# Tuning a nanobody against nicotinamide-nucleotide adenylyltransferase

The target is nicotinamide-nucleotide adenylyltransferase from Thermoproteota.

Target sequence: MVRRTLFFGRFQPFHLGHLMVVKWALEERKYDEIVIMVGMASESHTPRNPFTAGERIWMIREALREAGIDLSRIITATLPTMEVHVGAAHYVLTHVPPVESIITRNPVIARVFREAGIKVEKPPAFNRNELRGEHIRRLIAAGGAWEHLVPPAVVRIIREIDGVARIREITTED

Starting nanobody, numbered sequentially along the chain: DVQLQASGGGSVQAGGSLRLSCVASQNVSEFYELGWYRQVPGSQRERVALIYLNLTMVAGSVEGRFTISRDNAKNSIYLQMNNLKPEDSAVYYCRAQDGGDYWGQGTQVTVSS

In silico complex, binder last:
Amino acid sequence: MVRRTLFFGRFQPFHLGHLMVVKWALEERKYDEIVIMVGMASESHTPRNPFTAGERIWMIREALREAGIDLSRIITATLPTMEVHVGAAHYVLTHVPPVESIITRNPVIARVFREAGIKVEKPPAFNRNELRGEHIRRLIAAGGAWEHLVPPAVVRIIREIDGVARIREITTED
Amino acid sequence: DVQLQASGGGSVQAGGSLRLSCVASQNVSEFYELGWYRQVPGSQRERVALIYLNLTMVAGSVEGRFTISRDNAKNSIYLQMNNLKPEDSAVYYCRAQDGGDYWGQGTQVTVSS
């Protein structure tokens, strides 16, 4: 039986903390496959969700390829919303192949999925003060140093799509 | 060809500390991944600590007790092991990756109760 886990997030953008969680799941926890589900997939070009779901999937796959991870072990999925409530675990699970667990440090998500009978894997924390999507987006908007917080492939993609200008424009709009 | 030389193993009582060292034949900053693994006879090697780019991670079984670091000036990778337990007894191997995959010869750690 294939051992598969779920890693659910917005990935705005995919950063080094996210990448380390993937490596932990595949290399320490020994899952055969990981489903990386992009939430709020229908939203883009907003301050909280500047990148499209397609751009985020591209960032994820290129970052993992660059890290030497076999992409045949990576399943990407999308969810239009991010809402997590009593019924939400079953709704989320209809969008993915069967998983034995979910990876999260969020206590609400953890409780909801445990009540649905899904094992919760709590990953190590990775520099939580700096490795947060909101912090990285603020640095980009302010002209601060952000490139060291994301995989090199993500830097290249953000530059290729003119993502810095996009974030500054959508953040400074009235 | 990259050479890794591991040292610092030995015997220690439970609760004690050891520091493992691994010296590389080229600059350790050139590797995107550095790690320490351990193996008990009859088992697979398990990763106990990792540096990927600028981030570190340790296995859950050693969290709070083991720390991985590097010293670019000395071309060295370290594993600081505190509050050692008999379960930590194993041969410890350092590993480096730059597209190639390189392993040290191993150093024995033995923890007595």

All structures and outcomes here come from computation, and none has been measured experimentally.

## Round 1: What does Tyr52Asn/Leu53Phe/Leu55Met do to the binder?

Prediction: It underperforms the starting design, the current lead, by a wide margin in silico. In the lead's CDR2 loop, Tyr52 rests against target Leu19, Met20, Lys23 and Ala67, Leu53 against target Pro152, and Leu55 against target Leu16, Met20 and Leu131. The variant cannot be placed reliably. Small, polar asparagine probably suits this greasy surface poorly, though any of the changes could contribute.

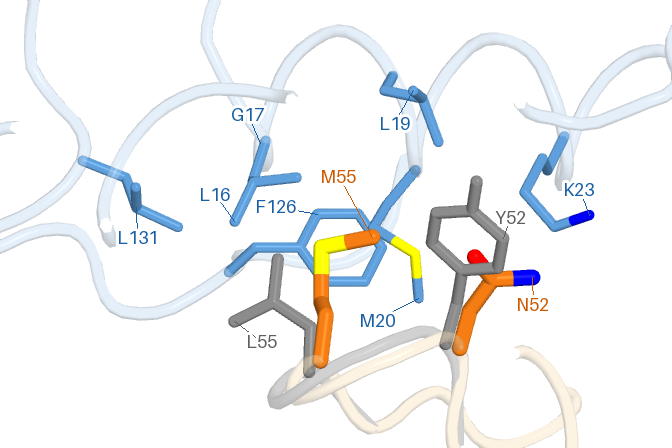
Tyr52Asn/Leu55Met, with old side chains gray, new ones orange, and target residues including Leu19, Met20 and Leu131 blue. Each close-up shows one of several predicted models, with close polar atoms joined by dashes; some don't hold up in repeat predictions, and the text doesn't count them.

## Round 2: How does Leu50Ile/Leu53Phe/Leu55Tyr fare?

Prediction: This trio heavily underperforms in silico. Binder Leu50 only grazes target Met20 and Lys23 in the lead, and the variant has no dependable pose. Rings at binder positions 53 and 55 might crowd the surface the leucines fit, but neither is tested alone.

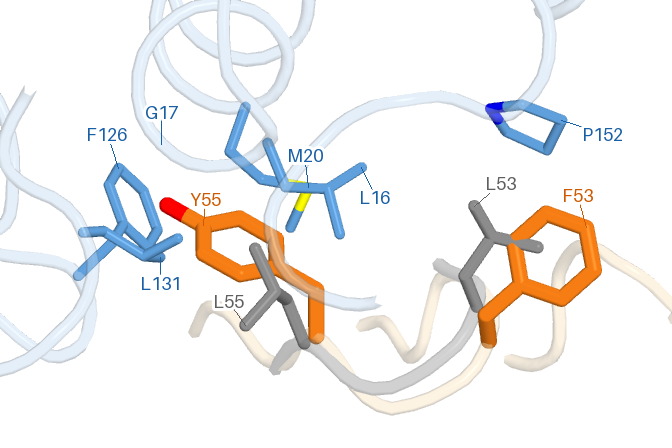
Leu53Phe/Leu55Tyr beside target Leu16, Met20, Leu131 and Pro152.

## Round 3: What happens with Glu30Arg?

Prediction: The variant ties with the current lead. Neither side chain at this CDR1 position keeps in contact with the target, which likely explains why reversing the charge matters so little.

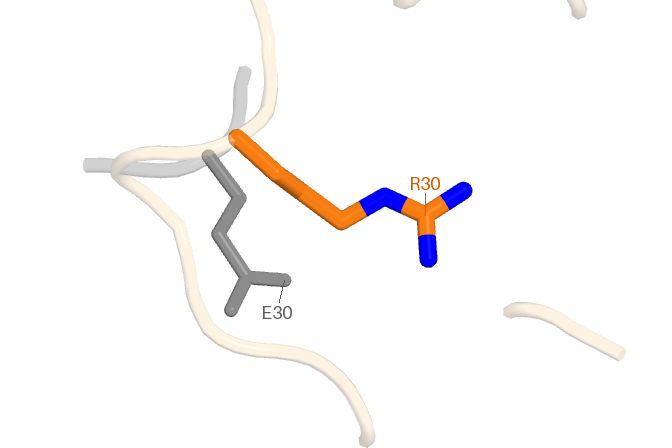
Glu30Arg, with no target residue near enough to draw.

## Round 4: What about Leu50Phe/Tyr52Leu/Leu55Phe?

Prediction: It performs about as well as the current lead and is not kept. The binder shifts, setting Phe50 against target Met20 and Phe126, and Phe55 against target Leu16, Leu131, His148 and Leu149. Its Leu52 retains target Leu19 and Met20 but loses Lys23 and Ala67. New hydrophobic packing may offset what is lost with the tyrosine.

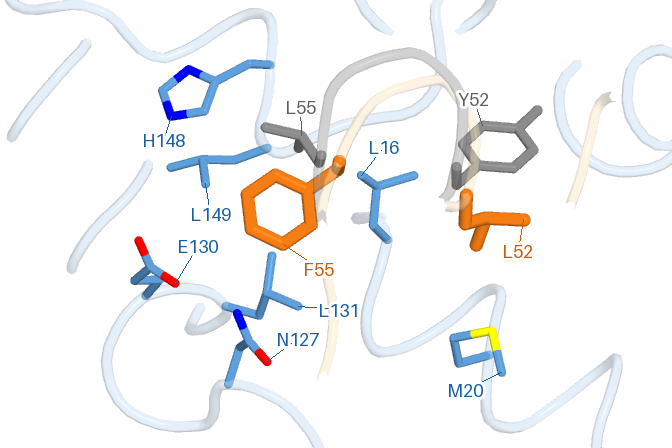
Tyr52Leu/Leu55Phe near target Leu16, Met20, Leu131 and His148.

## Round 5: What does Asn54Thr do?

Prediction: It outperforms in silico and becomes the current lead. Binder Asn54 has no lasting target contact, while threonine brushes target Leu16 and His148. So light a touch hardly explains the gain, and the branched side chain may also steady CDR2.

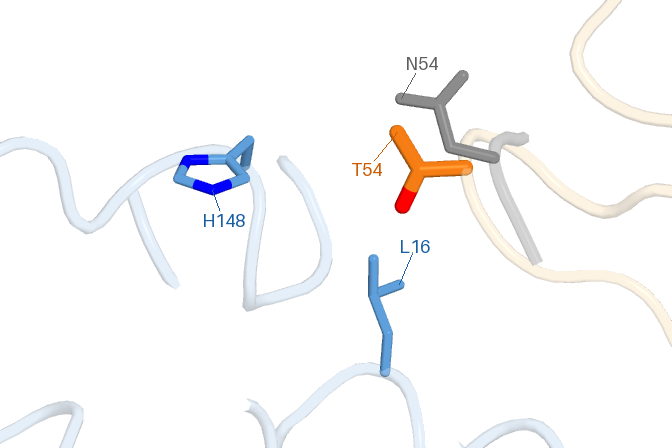
Asn54Thr beside target Leu16 and His148.

## Round 6: How does Tyr52Asp compare?

Prediction: In silico, it severely underperforms the current lead. The ring covering target Leu19, Met20, Lys23 and Ala67 is gone, and no reliable pose emerges. Burying a short, charged side chain there probably costs more than any attraction to the lysine repays.

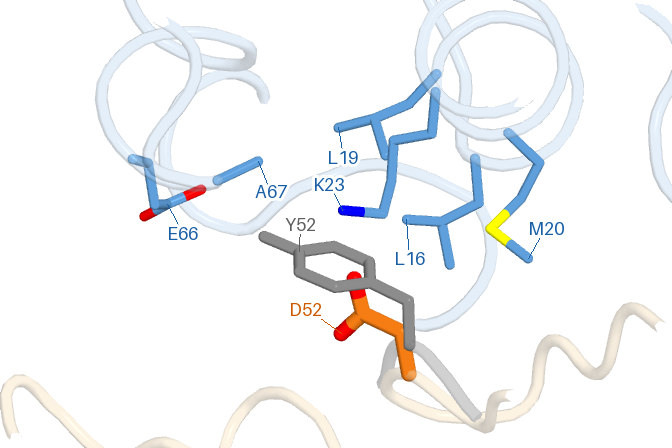
Tyr52Asp among target Leu19, Met20, Lys23 and Ala67.

## Round 7: What comes of Tyr32Leu/Asp98Gly/Gly100Val?

Prediction: The combination outperforms in silico, and all three changes carry forward. In CDR1, Leu32 leans on target Glu66, whereas Tyr32 had no steady partner. CDR3 positions 98 and 100 make no lasting contact before or after. Elsewhere, binder Tyr52 and Leu53 both gain target Leu16, while binder Arg47 stops packing against target Glu27. The interface seems to settle differently, but no single change can take the credit.

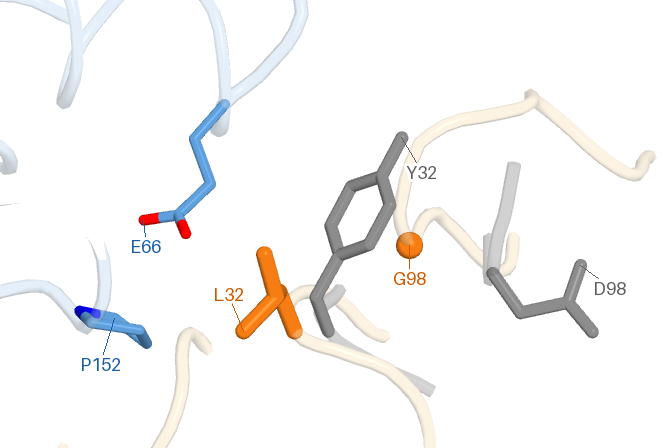
Tyr32Leu/Asp98Gly with target Glu66 and Pro152.

## Round 8: What is the effect of Leu32Ala?

Prediction: Alanine underperforms the current lead in silico. It loses leucine's contact with target Glu66, and binder Tyr52 and Leu53 let go of target Leu16. This suggests that leucine's reach helps seat CDR2 as well as its own loop.

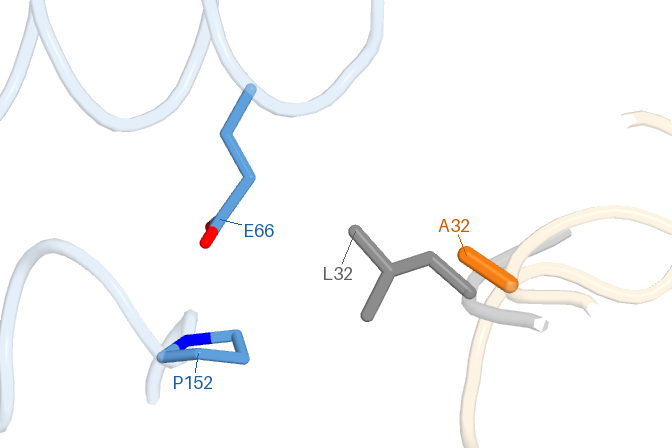
Leu32Ala with target Glu66 and Pro152.

## Round 9: How does Tyr52Asp fare on this lead?

Prediction: It again underperforms drastically in silico. Binder Tyr52 now touches target Leu16 along with its earlier partners, and the aspartate variant cannot be positioned with confidence. The changes made since do not appear to compensate for the ring.

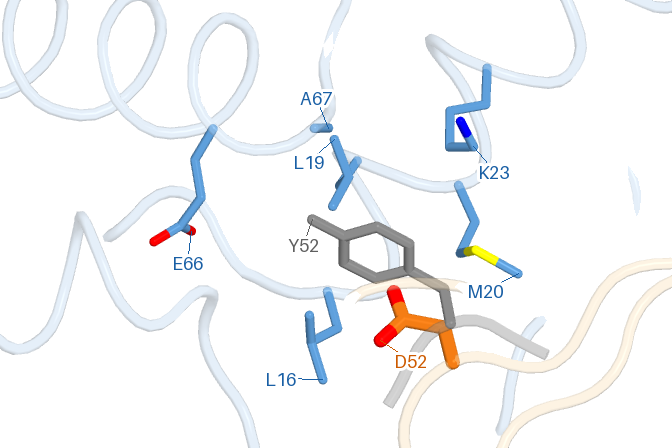
Tyr52Asp near target Leu16, Leu19, Met20 and Lys23.

## Round 10: What does Leu55Tyr/Ala59Pro/Gln97His do?

Prediction: This set greatly underperforms in silico. Binder Tyr55 keeps target Leu16 and Leu131 but trades Met20 for Asn127 and a hydrogen bond to Glu130. Binder Pro59 presses on target Glu28, which alanine only skimmed, and binder His97 keeps the hydrogen bond to the target's Glu66 backbone while adding Ala67.

Meanwhile, binder Tyr52 loses target Lys23 and binder Met57 loses target Trp24. The lost central packing may outweigh the new contacts.

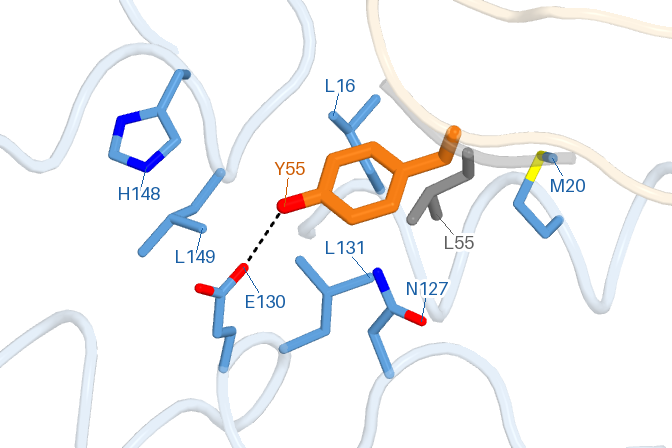
Leu55Tyr among target Leu16, Asn127, Glu130 and Leu131.

## Round 11: What about Tyr52Ser?

Prediction: Serine underperforms the current lead by a large margin in silico. No trustworthy pose replaces the tyrosine's broad contact around target Leu19 and Met20. Serine is uncharged and has a hydroxyl, so the missing hydrophobic bulk is the likely problem.

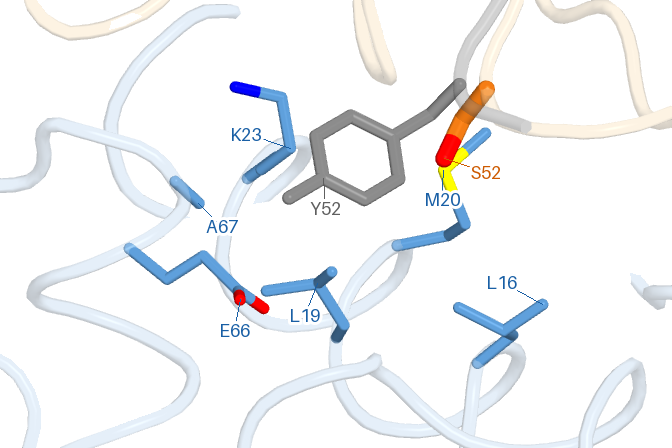
Tyr52Ser beside target Leu19, Met20, Lys23 and Ala67.

## Round 12: What happens with Tyr52Pro?

Prediction: In silico, proline also underperforms sharply. The binder's placement becomes uncertain. Proline's compact ring probably cannot span target Leu16 to Ala67 as tyrosine does, and it may distort the CDR2 backbone.

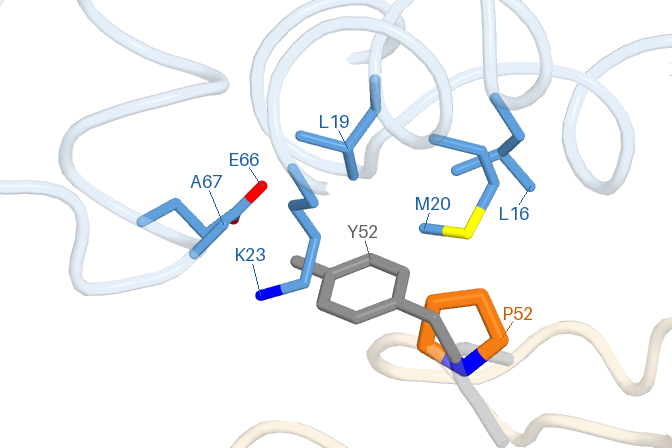
Tyr52Pro near target Leu16, Met20 and Ala67.

## Round 13: How does Gln97Phe fare?

Prediction: Phenylalanine outperforms in silico and joins the current lead. This CDR3 residue gives up a hydrogen bond to the backbone of target Glu66 and lies against target Ala67 and Gly68. Such small residues leave room for a flat ring, whose packing may be worth more than a hydrogen bond that competes with water.

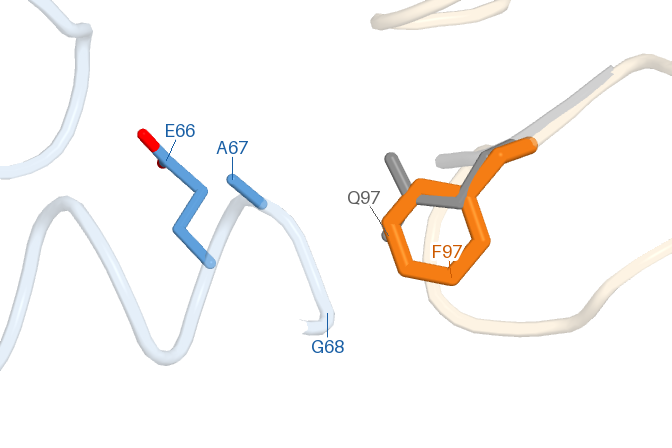
Gln97Phe beside target Glu66, Ala67 and Gly68.

## Round 14: What is the effect of Leu55Met?

Prediction: The result is level with the current lead, so leucine stays. Methionine keeps target Leu16, Met20 and Leu131 and adds Phe126, while binder Arg47 gains a salt bridge to target Glu28. The extra contacts bring no clear benefit, perhaps because a flexible methionine costs more to hold still.

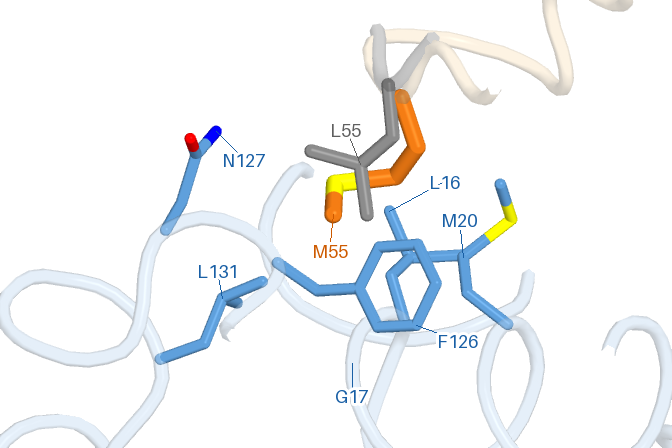
Leu55Met among target Leu16, Met20, Phe126 and Leu131.

## Round 15: What comes of Leu53Gly/Leu55Gly/Phe97Tyr?

Prediction: The variant underperforms dramatically in silico. It finds no convincing pose. Glycines remove the side chains covering target Leu16, Met20, Leu131 and Pro152 and may loosen CDR2, while binder position 97, which faces target Ala67 and Gly68 in the lead, stays aromatic.

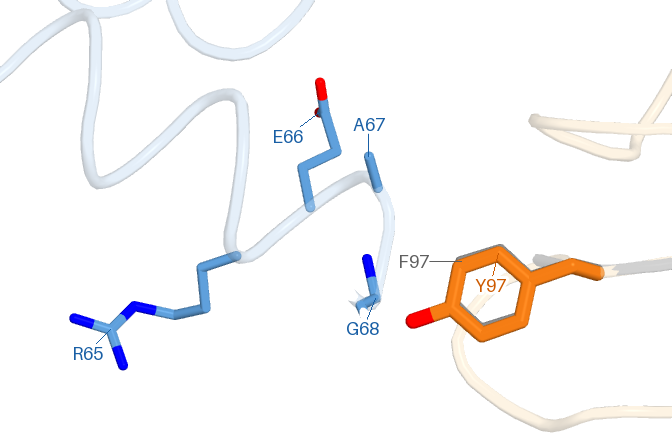
Phe97Tyr with target Arg65, Glu66, Ala67 and Gly68.

## Round 16: What does Phe97Tyr do alone?

Prediction: It roughly matches the current lead, which keeps Phe97. Tyrosine preserves the packing against target Ala67 and Gly68 and adds a hydrogen bond to the Gly68 backbone, without evident gain. That points to the glycines as the cause of the previous round's drop.

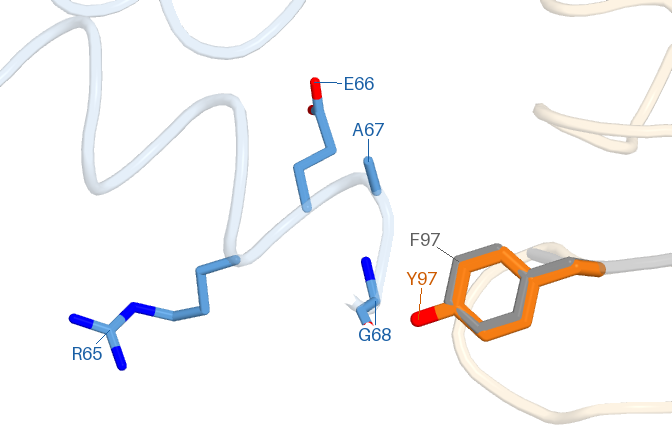
Phe97Tyr beside target Ala67 and Gly68.

## Round 17: How does Leu50Phe/Leu53Met/Ala59Glu compare?

Prediction: Together, these changes underperform in silico. Binder Phe50 keeps target Met20 and adds Lys23, and binder Met53 holds target Leu16 and Pro152 as leucine did. Binder Glu59, however, puts a negative charge against target Glu28. Repulsion is a plausible cause, though it is not isolated.

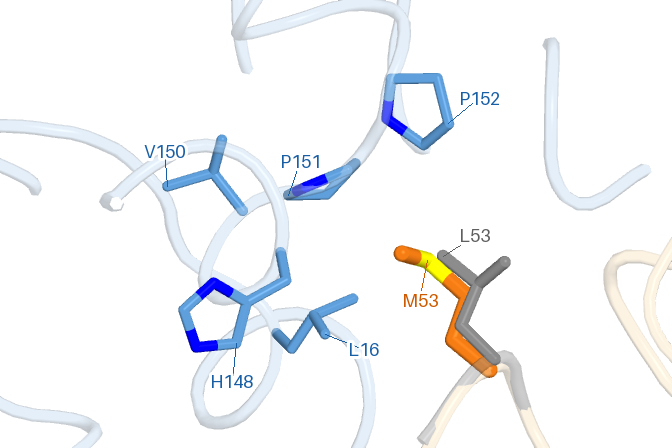
Leu53Met near target Leu16, His148 and Pro152.

## Round 18: What about Leu55Ile?

Prediction: Isoleucine is on a par with the current lead and is not adopted. It touches the same target Leu16, Met20 and Leu131, although binder Leu50 and Met57 lose target Met20. The position seems to tolerate similarly sized hydrophobic side chains.

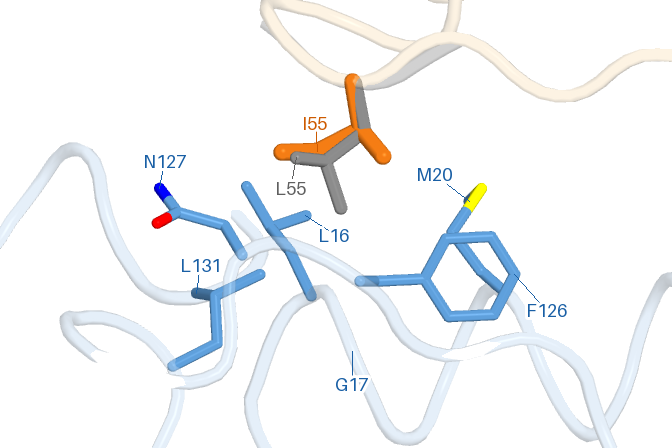
Leu55Ile among target Leu16, Met20 and Leu131.

## What this target wants from a binder

The best design carries Tyr32Leu/Asn54Thr/Gln97Phe/Asp98Gly/Gly100Val. It far outperforms the start in silico, with a confidently predicted interface.

Final sequence: DVQLQASGGGSVQAGGSLRLSCVASQNVSEFLELGWYRQVPGSQRERVALIYLTLTMVAGSVEGRFTISRDNAKNSIYLQMNNLKPEDSAVYYCRAFGGVDYWGQGTQVTVSS

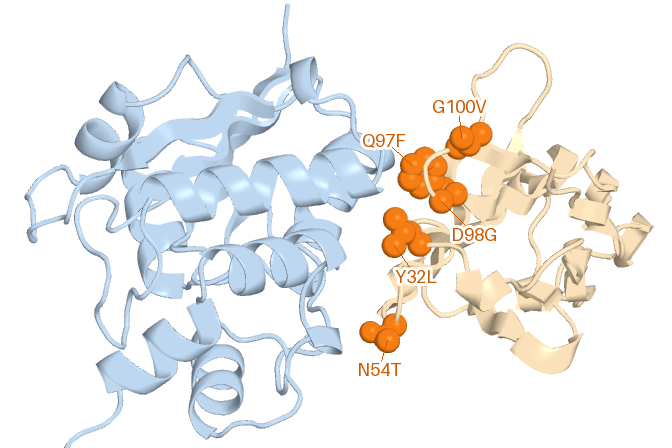
The final complex, with the target pale blue, the binder pale orange, and side chains that differ from the start as orange spheres.

The predictions favor a hydrophobic CDR2 over target Leu16, Leu19 and Met20. Binder Tyr52 appears to be the anchor, and the only replacement tolerated is leucine alongside two new phenylalanines. Binder Leu50, Leu53 and Met57 extend the patch, and position 55 accepts leucine, isoleucine or methionine.

Around that core, the models prefer a binder with leucine at 32, threonine at 54, and phenylalanine or tyrosine at 97. Binder Glu33 and Arg47 form modelled salt bridges to target Lys23 and Glu27 respectively, though neither is tested by a change.

The predictions argue against aspartate, serine or proline at binder position 52, and against paired glycines at 53 and 55. Tyrosine at 55 and glutamate at 59 also look risky, although both appear only in combinations. Overall, covering the hydrophobic surface seems to count for more than adding hydrogen bonds.